# Nanobody substitutions at the surface of a DUF433 domain-containing protein

Target, a DUF433 domain-containing protein: MDWRERITVDPEVMGGRPCIRGMRFPVATLLQLLKHQTPEEILQEFPYLEREDLEAALDFAAYLAEGREMVL

Starting nanobody (VHH): QVQLQESGGGLVQAGGSLRLSCAASGNISSIDFAGWYRQAPGKEREFVAGIYFRTIYYADSVKGRFTISRDNAKNTVYLQMNSLKPEDTAVYYCAAQDVALAKAYWGQGTQVTVSS

Co-folded model of the target and the binder:
Amino acid sequence: MDWRERITVDPEVMGGRPCIRGMRFPVATLLQLLKHQTPEEILQEFPYLEREDLEAALDFAAYLAEGREMVL
Amino acid sequence: QVQLQESGGGLVQAGGSLRLSCAASGNISSIDFAGWYRQAPGKEREFVAGIYFRTIYYADSVKGRFTISRDNAKNTVYLQMNSLKPEDTAVYYCAAQDVALAKAYWGQGTQVTVSS
């Protein structure tokens, strides 16, 4: 899965923070939820999210953790 | 702070209909999502129907039988429940979410009981 298909950076959305599919849902917020809830619990509570969004957020975080710059 | 007040629950026979209402008040400017969840005794709370911006979502178990709508002038969300089954018996909760903060506000719940 290519996280670039789901992670967006748009100056008009959340001031350019990385977000899920153009929604007002920052990647950072989704990552914080994953500290306390299972993917299944998150998808049940937030029905506008998809499993691929969770995977993309984690892939993006792993990409950044390797010291790589965003190429958007 | 956001306050939610549900109404419209009750007892109905299988095949019947009910309409739930959820009125929102308080500081609602940051709310992106509003919807309905339900919890039957001994089970986990589950999603029923919701609205994010202009997109409507339904749980598979209710699709085609339930219709969610909203009246922005009244800050109210409705759930029209048709063709009710005993399996729909639960406490129905209205929820509003500040999606950016993943923060949810909940109503007190309204009981829906469907008898055979």

The site on the target combined loop residues Met14, Met23, Arg24, Phe25, Pro26, Phe46, Pro47 and Tyr48 with helical residues Thr29, Leu33, Gln44 and Glu45. The nanobody met this largely nonpolar surface with all three CDRs and part of its framework. Numbering is sequential along each chain and follows no antibody scheme.

All structures and binding effects here were computed, and would need confirming by experiment. Each mutant was built from and compared with the parent sequence, meaning the best design at that point.

## CDR3 and the neighbouring aromatic residues

The first mutant carried V99T in CDR3, where the valine had packed against target Phe25 and Tyr48. Predicted affinity rose sharply, and this became the parent sequence. Thr99 kept that packing and added a hydrogen bond to the backbone of target Arg24. Threonine has nearly the shape of valine, so it probably supplied a polar partner without spoiling the fit. In CDR2, Tyr52 lost contact with target Tyr48, and Tyr57 with target Pro47.

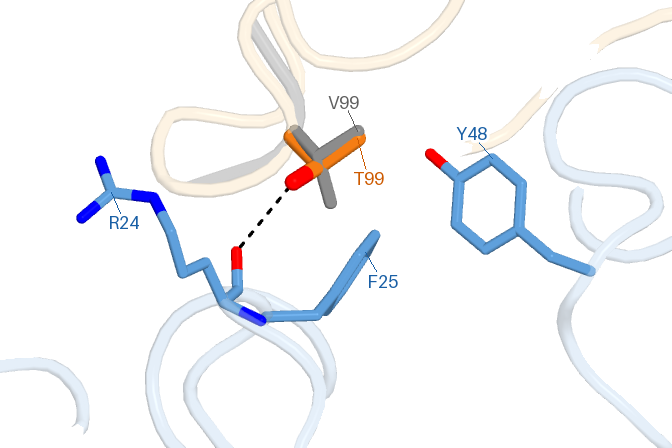
V99T beside target Arg24, Phe25 and Tyr48, with the old side chain gray, the new one orange and target residues blue. Here and below, any dashes link polar atoms that lie close in one sampled model; the text counts only contacts that most of the models share.

L101R replaced a CDR3 leucine that only grazed target Thr29. The substitution was predicted to be harmful. Arginine barely reached Thr29 either, and although the two CDR2 contacts returned, framework Phe47 lost a backbone hydrogen bond to target Gln44. The new charge found no partner, but the local contacts offered no clear explanation for the decline.

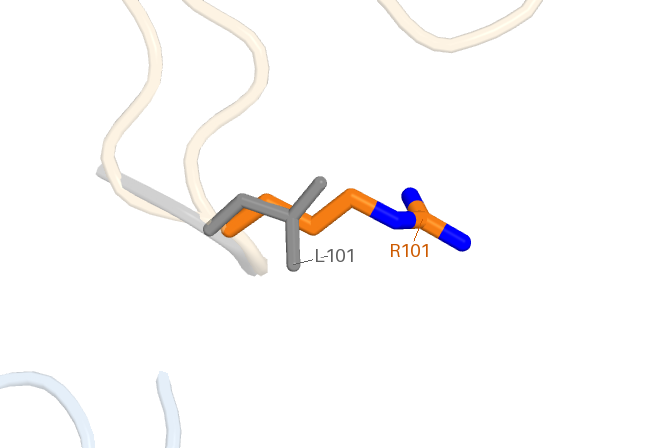
L101R, with no target residue near enough to be drawn.

Y57I and A100D were tried together. Tyr57 had rested on target Tyr48, while CDR3 Ala100 had packed on target Met14 and hydrogen-bonded through its backbone to Arg24 and Thr29. The modelled interface deteriorated severely, and no reliable binding arrangement emerged. Aspartate may have been too large or too polar for so close an approach, though removing the ring at position 57 could also have been responsible.

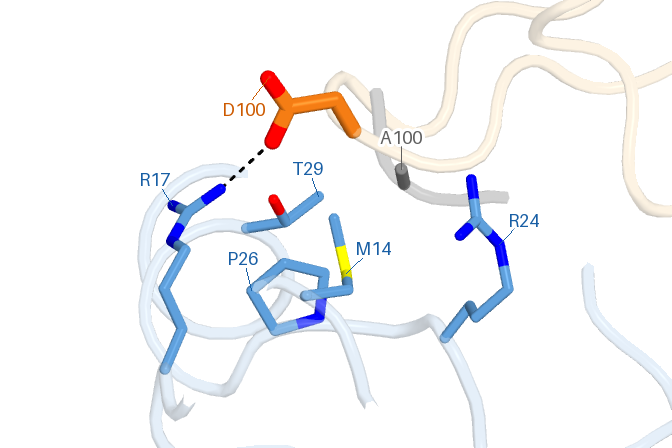
A100D with target Met14, Arg17, Arg24, Pro26 and Thr29.

L101Q put a neutral amide in place of the leucine that brushed target Thr29. Predicted affinity was essentially unchanged, and the parent sequence was kept. Glutamine made the same marginal contact. Leucine's hydrophobicity therefore seemed dispensable here, and the trouble with arginine may have come from its charge or length.

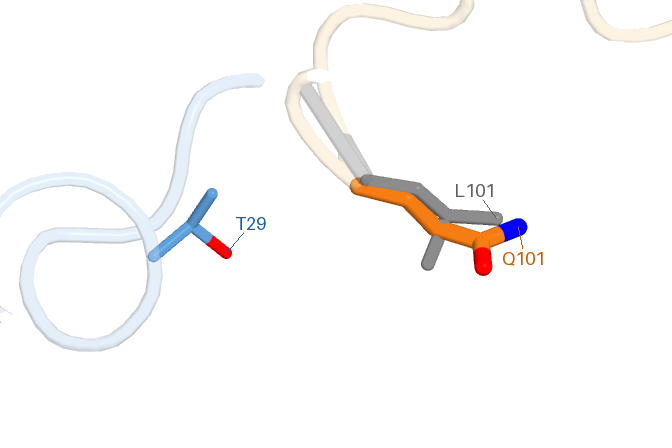
L101Q beside target Thr29.

The next mutant paired F33Y with T99D. In CDR1, Phe33 had lain against target Pro47 and Tyr48; Thr99 had bonded to the target's Arg24 backbone and packed on Phe25 and Tyr48. Predicted affinity was far lower. The complex could not be modelled with confidence, leaving no new contacts to interpret. Both substitutions added polarity near aromatic target surface, where the cost of shedding water could have gone unpaid.

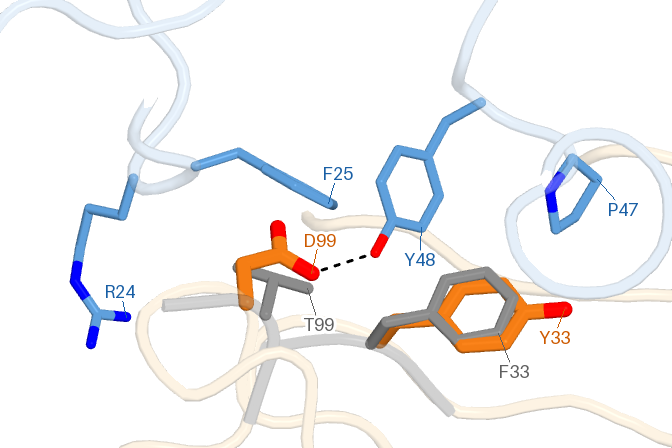
T99D and F33Y with target Arg24, Phe25, Pro47 and Tyr48.

Y57S with T99Y changed two residues that had touched target Tyr48, the threonine also engaging Phe25 and the Arg24 backbone. The pair was predicted to be very harmful, and the nanobody's placement became uncertain. Serine could not supply a ring's packing surface, and tyrosine may have overfilled the space at position 99. Their effects could not be separated.

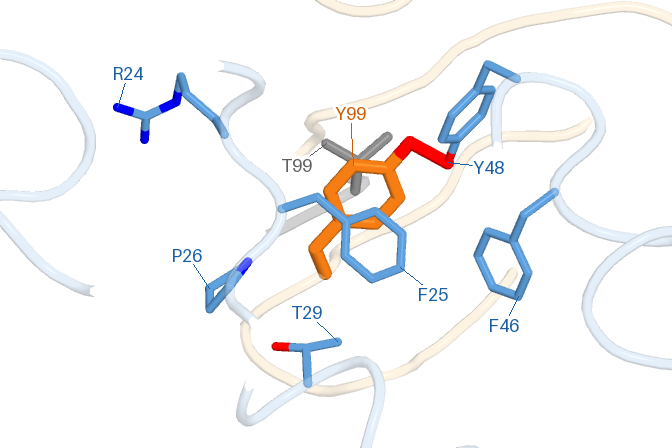
T99Y among target Arg24, Phe25, Pro26, Thr29, Phe46 and Tyr48.

F33L, on its own, replaced the ring that sat on target Pro47 and Tyr48. Predicted affinity fell steeply, with no dependable model of the complex. Since leucine is also nonpolar, hydrophobicity alone was apparently insufficient. A flat aromatic face packs well against proline and tyrosine rings, and a branched aliphatic chain probably could not reproduce that fit.

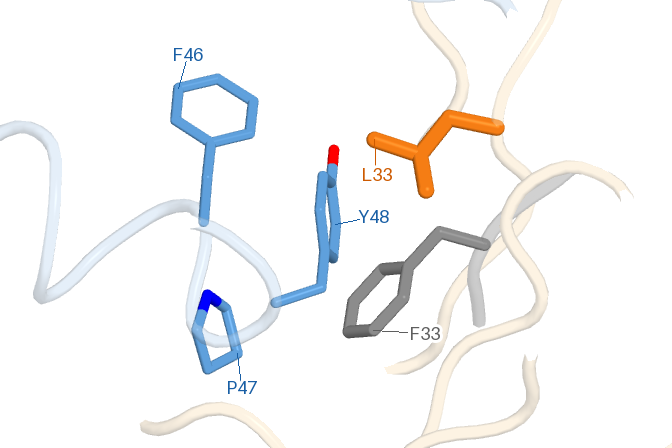
F33L with target Phe46, Pro47 and Tyr48.

## CDR2 and CDR3 around target Met23 and Arg24

Y52R altered the CDR2 tyrosine that had packed on target Met23 and hydrogen-bonded to the Arg24 backbone. The modelled interface deteriorated greatly. Arg52 touched target Met23 and Tyr48 but made no such bond. Elsewhere, binder Phe47 lost its bond to target Gln44, and Ala102 left target Phe46. A flexible, positive side chain was probably a poor match for nonpolar surface next to the target's own arginine.

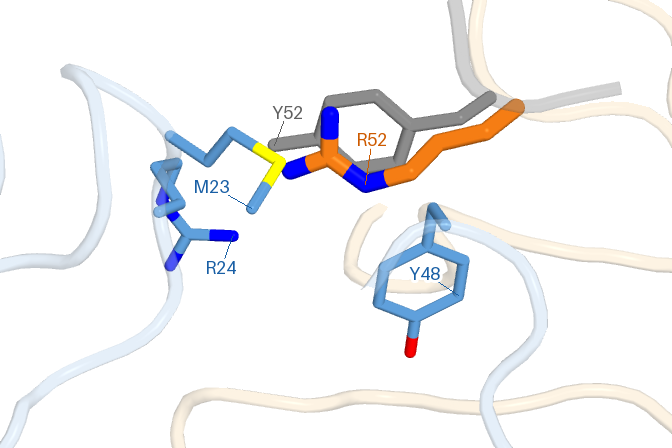
Y52R with target Met23, Arg24 and Tyr48.

A100I enlarged the alanine that had touched target Met14 and formed backbone hydrogen bonds with Arg24 and Thr29. This was predicted to be highly harmful, and no trustworthy docking geometry was found. Backbone bonds need the two chains close together, and isoleucine's bulk may have held them apart. Crowding could also have contributed to the earlier result with aspartate.

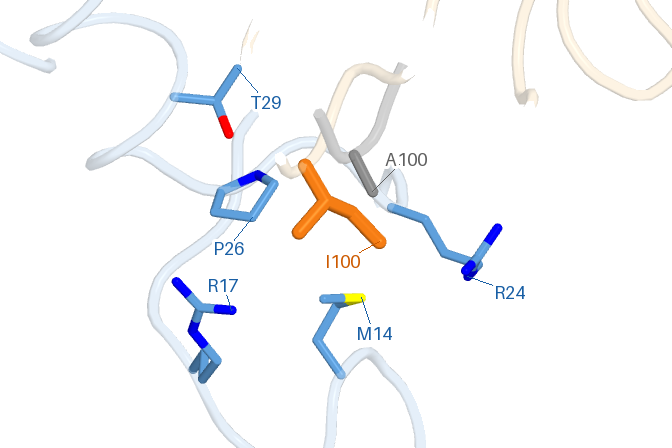
A100I among target Met14, Arg17, Arg24, Pro26 and Thr29.

Y52H and Y57H exchanged both CDR2 tyrosines, the first having engaged target Met23 and the Arg24 backbone, the second Tyr48. Predicted affinity was much lower. His52 packed on target Met23, Phe25 and Tyr48 without the hydrogen bond, and His57 stayed on Tyr48. Binder Phe53 reached target Arg24 and Thr99 gained a backbone bond to target Thr29, but Thr99 left target Tyr48, Ala100 left Met14, and the framework bond to Gln44 disappeared. The smaller, more polar rings may have changed how the whole nanobody sat.

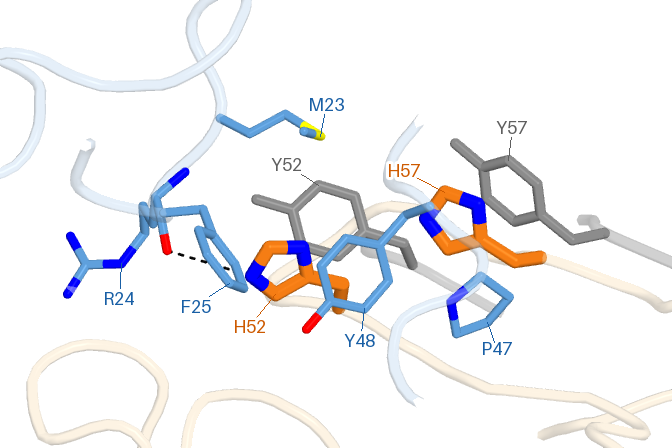
Y52H and Y57H with target Met23, Arg24, Phe25, Pro47 and Tyr48.

## CDR3 towards target Leu33, Glu45 and Phe46

T99I was combined with A104T. Thr99 had bonded to the target's Arg24 backbone and packed on Phe25 and Tyr48, whereas Ala104 had scarcely reached target Glu45. Predicted affinity rose, and the double mutant became the parent sequence. Ile99 traded the bond for packing on Arg24 while keeping both aromatic contacts, and Thr104 hydrogen-bonded to Glu45. These gains apparently outweighed the loss of the bond from Tyr52 to target Arg24 and the approach of binder Glu44 to the like-charged target Glu41. Neither substitution could be credited alone.

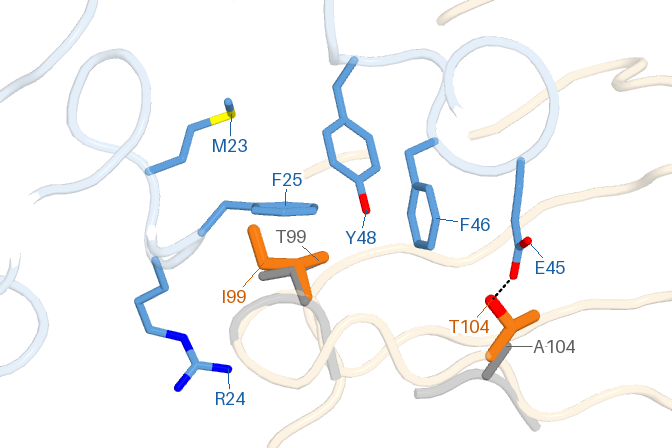
T99I and A104T with target Met23, Arg24, Phe25, Glu45, Phe46 and Tyr48.

L101I and A102L changed a leucine that skimmed target Thr29 and an alanine that packed on target Leu33 and Phe46. A large fall in predicted affinity followed. Ile101 made no stable contact, while Leu102 kept the alanine's partners and added Thr29. However, framework Tyr37 stopped packing on target Glu45, and Ile99 on target Arg24. Extra bulk at position 102 may have displaced its neighbours, although branching at position 101 could also have disturbed the loop.

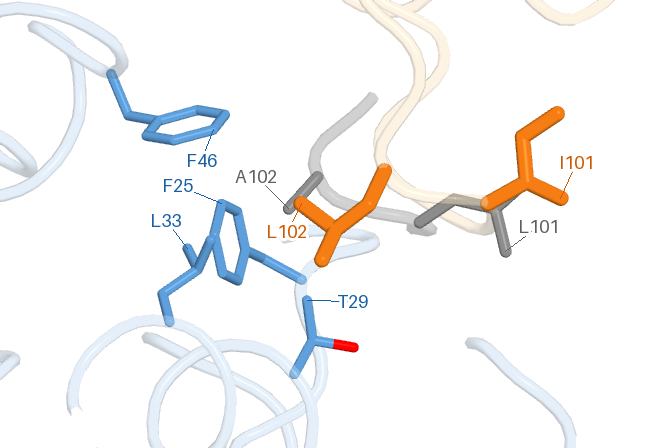
A102L and L101I with target Phe25, Thr29, Leu33 and Phe46.

T104V swapped a methyl group for the hydroxyl of the threonine bonded to target Glu45. Predicted affinity was lower. Val104 packed on target Glu45 and Phe46, and the two like-charged glutamates separated, but the hydrogen bond was gone. Because the side chains are so similar in shape, this suggested that a donor suited Glu45 better than nonpolar packing did.

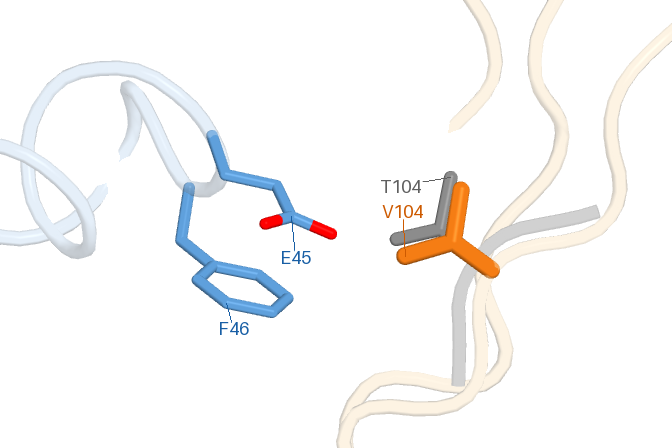
T104V beside target Glu45 and Phe46.

A102V added two methyl groups to the alanine resting on target Leu33 and Phe46. The modelled interface deteriorated markedly. Val102 touched target Thr29 and Leu33 but not Phe46. Ala100 lost its backbone bonds to target Arg24 and Thr29, and Ile99 its packing on Arg24. Even this modest enlargement seemed to lever CDR3 away from the target.

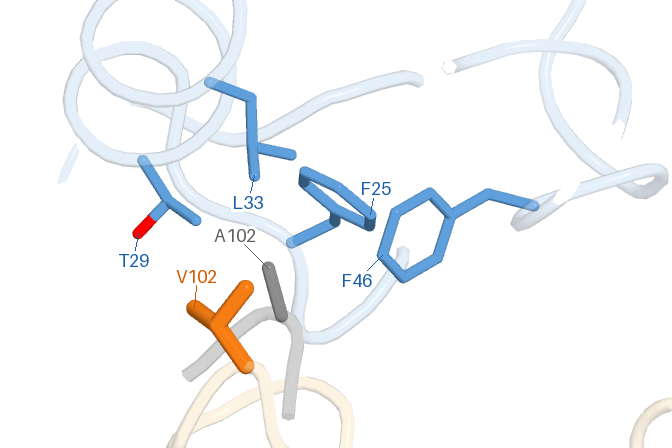
A102V with target Phe25, Thr29, Leu33 and Phe46.

Y52F came with A102M. In the parent sequence, Tyr52 had packed on target Met23, and Ala102 on Leu33 and Phe46. Together the substitutions were predicted to be harmful. Phe52 extended its packing to target Phe25 and Tyr48, while Met102 lay against Thr29, Gln32 and Leu33, away from Phe46. Several other contacts shifted, and binder Asp32 lost its salt bridge to target Arg24. Flexible methionine may have accommodated its bulk more easily than valine or leucine, but its effect was entangled with that of Y52F.

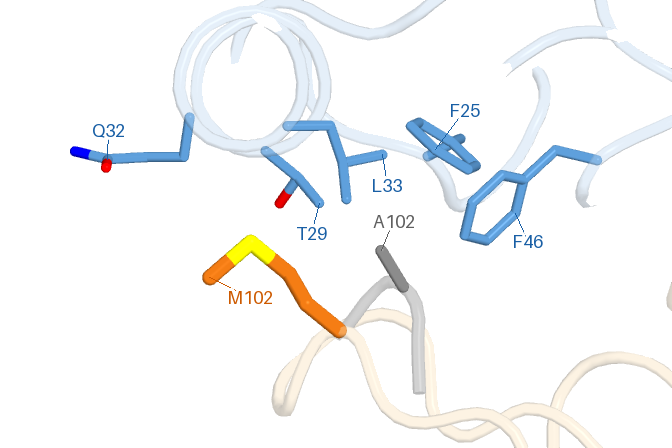
A102M with target Phe25, Thr29, Gln32, Leu33 and Phe46.

## CDR1 and CDR3 at target Arg24

D32Y was paired with I99T. In CDR1, Asp32 had formed the salt bridge with target Arg24, and Ile99 had packed on target Arg24, Phe25 and Tyr48. Predicted affinity was higher, and both substitutions were kept. Tyr32 packed on Arg24, while Thr99 regained its bond to that residue's backbone and touched Tyr48. Tyr52 also recovered its bond to the Arg24 backbone and its packing on Tyr48, and the like-charged glutamates moved apart. An aromatic ring can lie favorably along arginine, but the gain could equally have come from the restored hydrogen bonds.

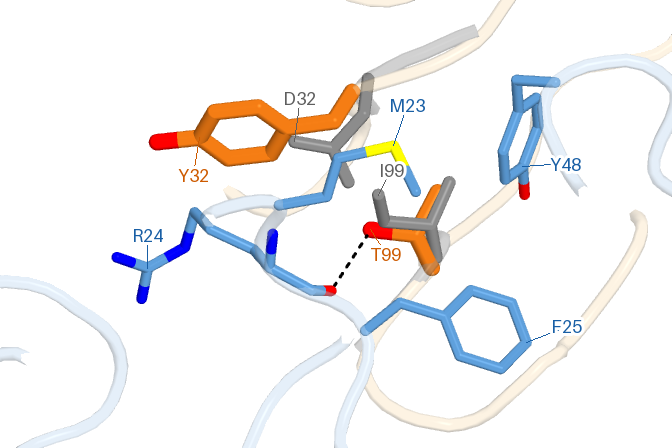
I99T and D32Y with target Met23, Arg24, Phe25 and Tyr48.

## The resulting complex

This mutant was the best design overall, differing from the start by D32Y, V99T and A104T. Its interface was modelled with confidence, and its predicted affinity was far higher than the starting nanobody's.

Final sequence: QVQLQESGGGLVQAGGSLRLSCAASGNISSIYFAGWYRQAPGKEREFVAGIYFRTIYYADSVKGRFTISRDNAKNTVYLQMNSLKPEDTAVYYCAAQDTALAKTYWGQGTQVTVSS

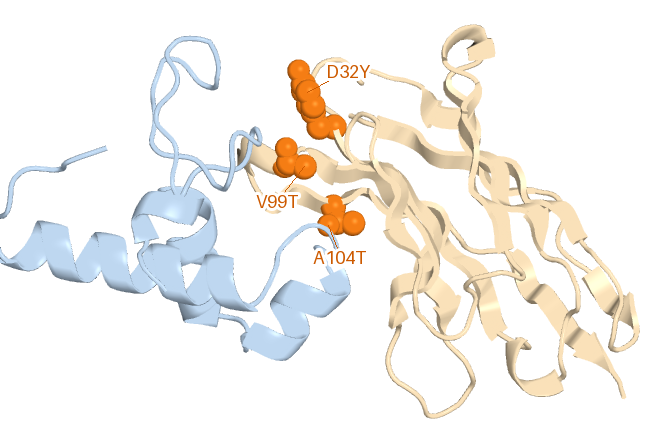
The whole final complex, with the target pale blue, the binder pale orange and side chains that differ from the start as orange spheres.

## What this target wants from a binder

The predictions favored aromatic cover for the target's nonpolar loops: binder Phe33 on Pro47 and Tyr48, Tyr52 on Met23 and Tyr48, and Tyr57 on Tyr48, though position 57 was never changed alone. Binder Tyr37, Phe47 and Gln97 also engaged the target stretch from Gln44 to Tyr48, but were not varied.

In CDR3, the models favored a compact branched residue at position 99, with threonine able to bond to the target's Arg24 backbone, and a hydroxyl at position 104 for target Glu45. Alanine was preferred at positions 100 and 102, probably because it let the loop lie close enough for backbone hydrogen bonds. Position 101 accepted glutamine, and tyrosine packing from position 32 could stand in for the Arg24 salt bridge, at least alongside Thr99.

The predictions argued against bulk at binder positions 100 and 102, arginine at 52 or 101, and loss of the ring at 33. Aspartate or tyrosine at 99 also looked risky, although each was tested only with a second substitution.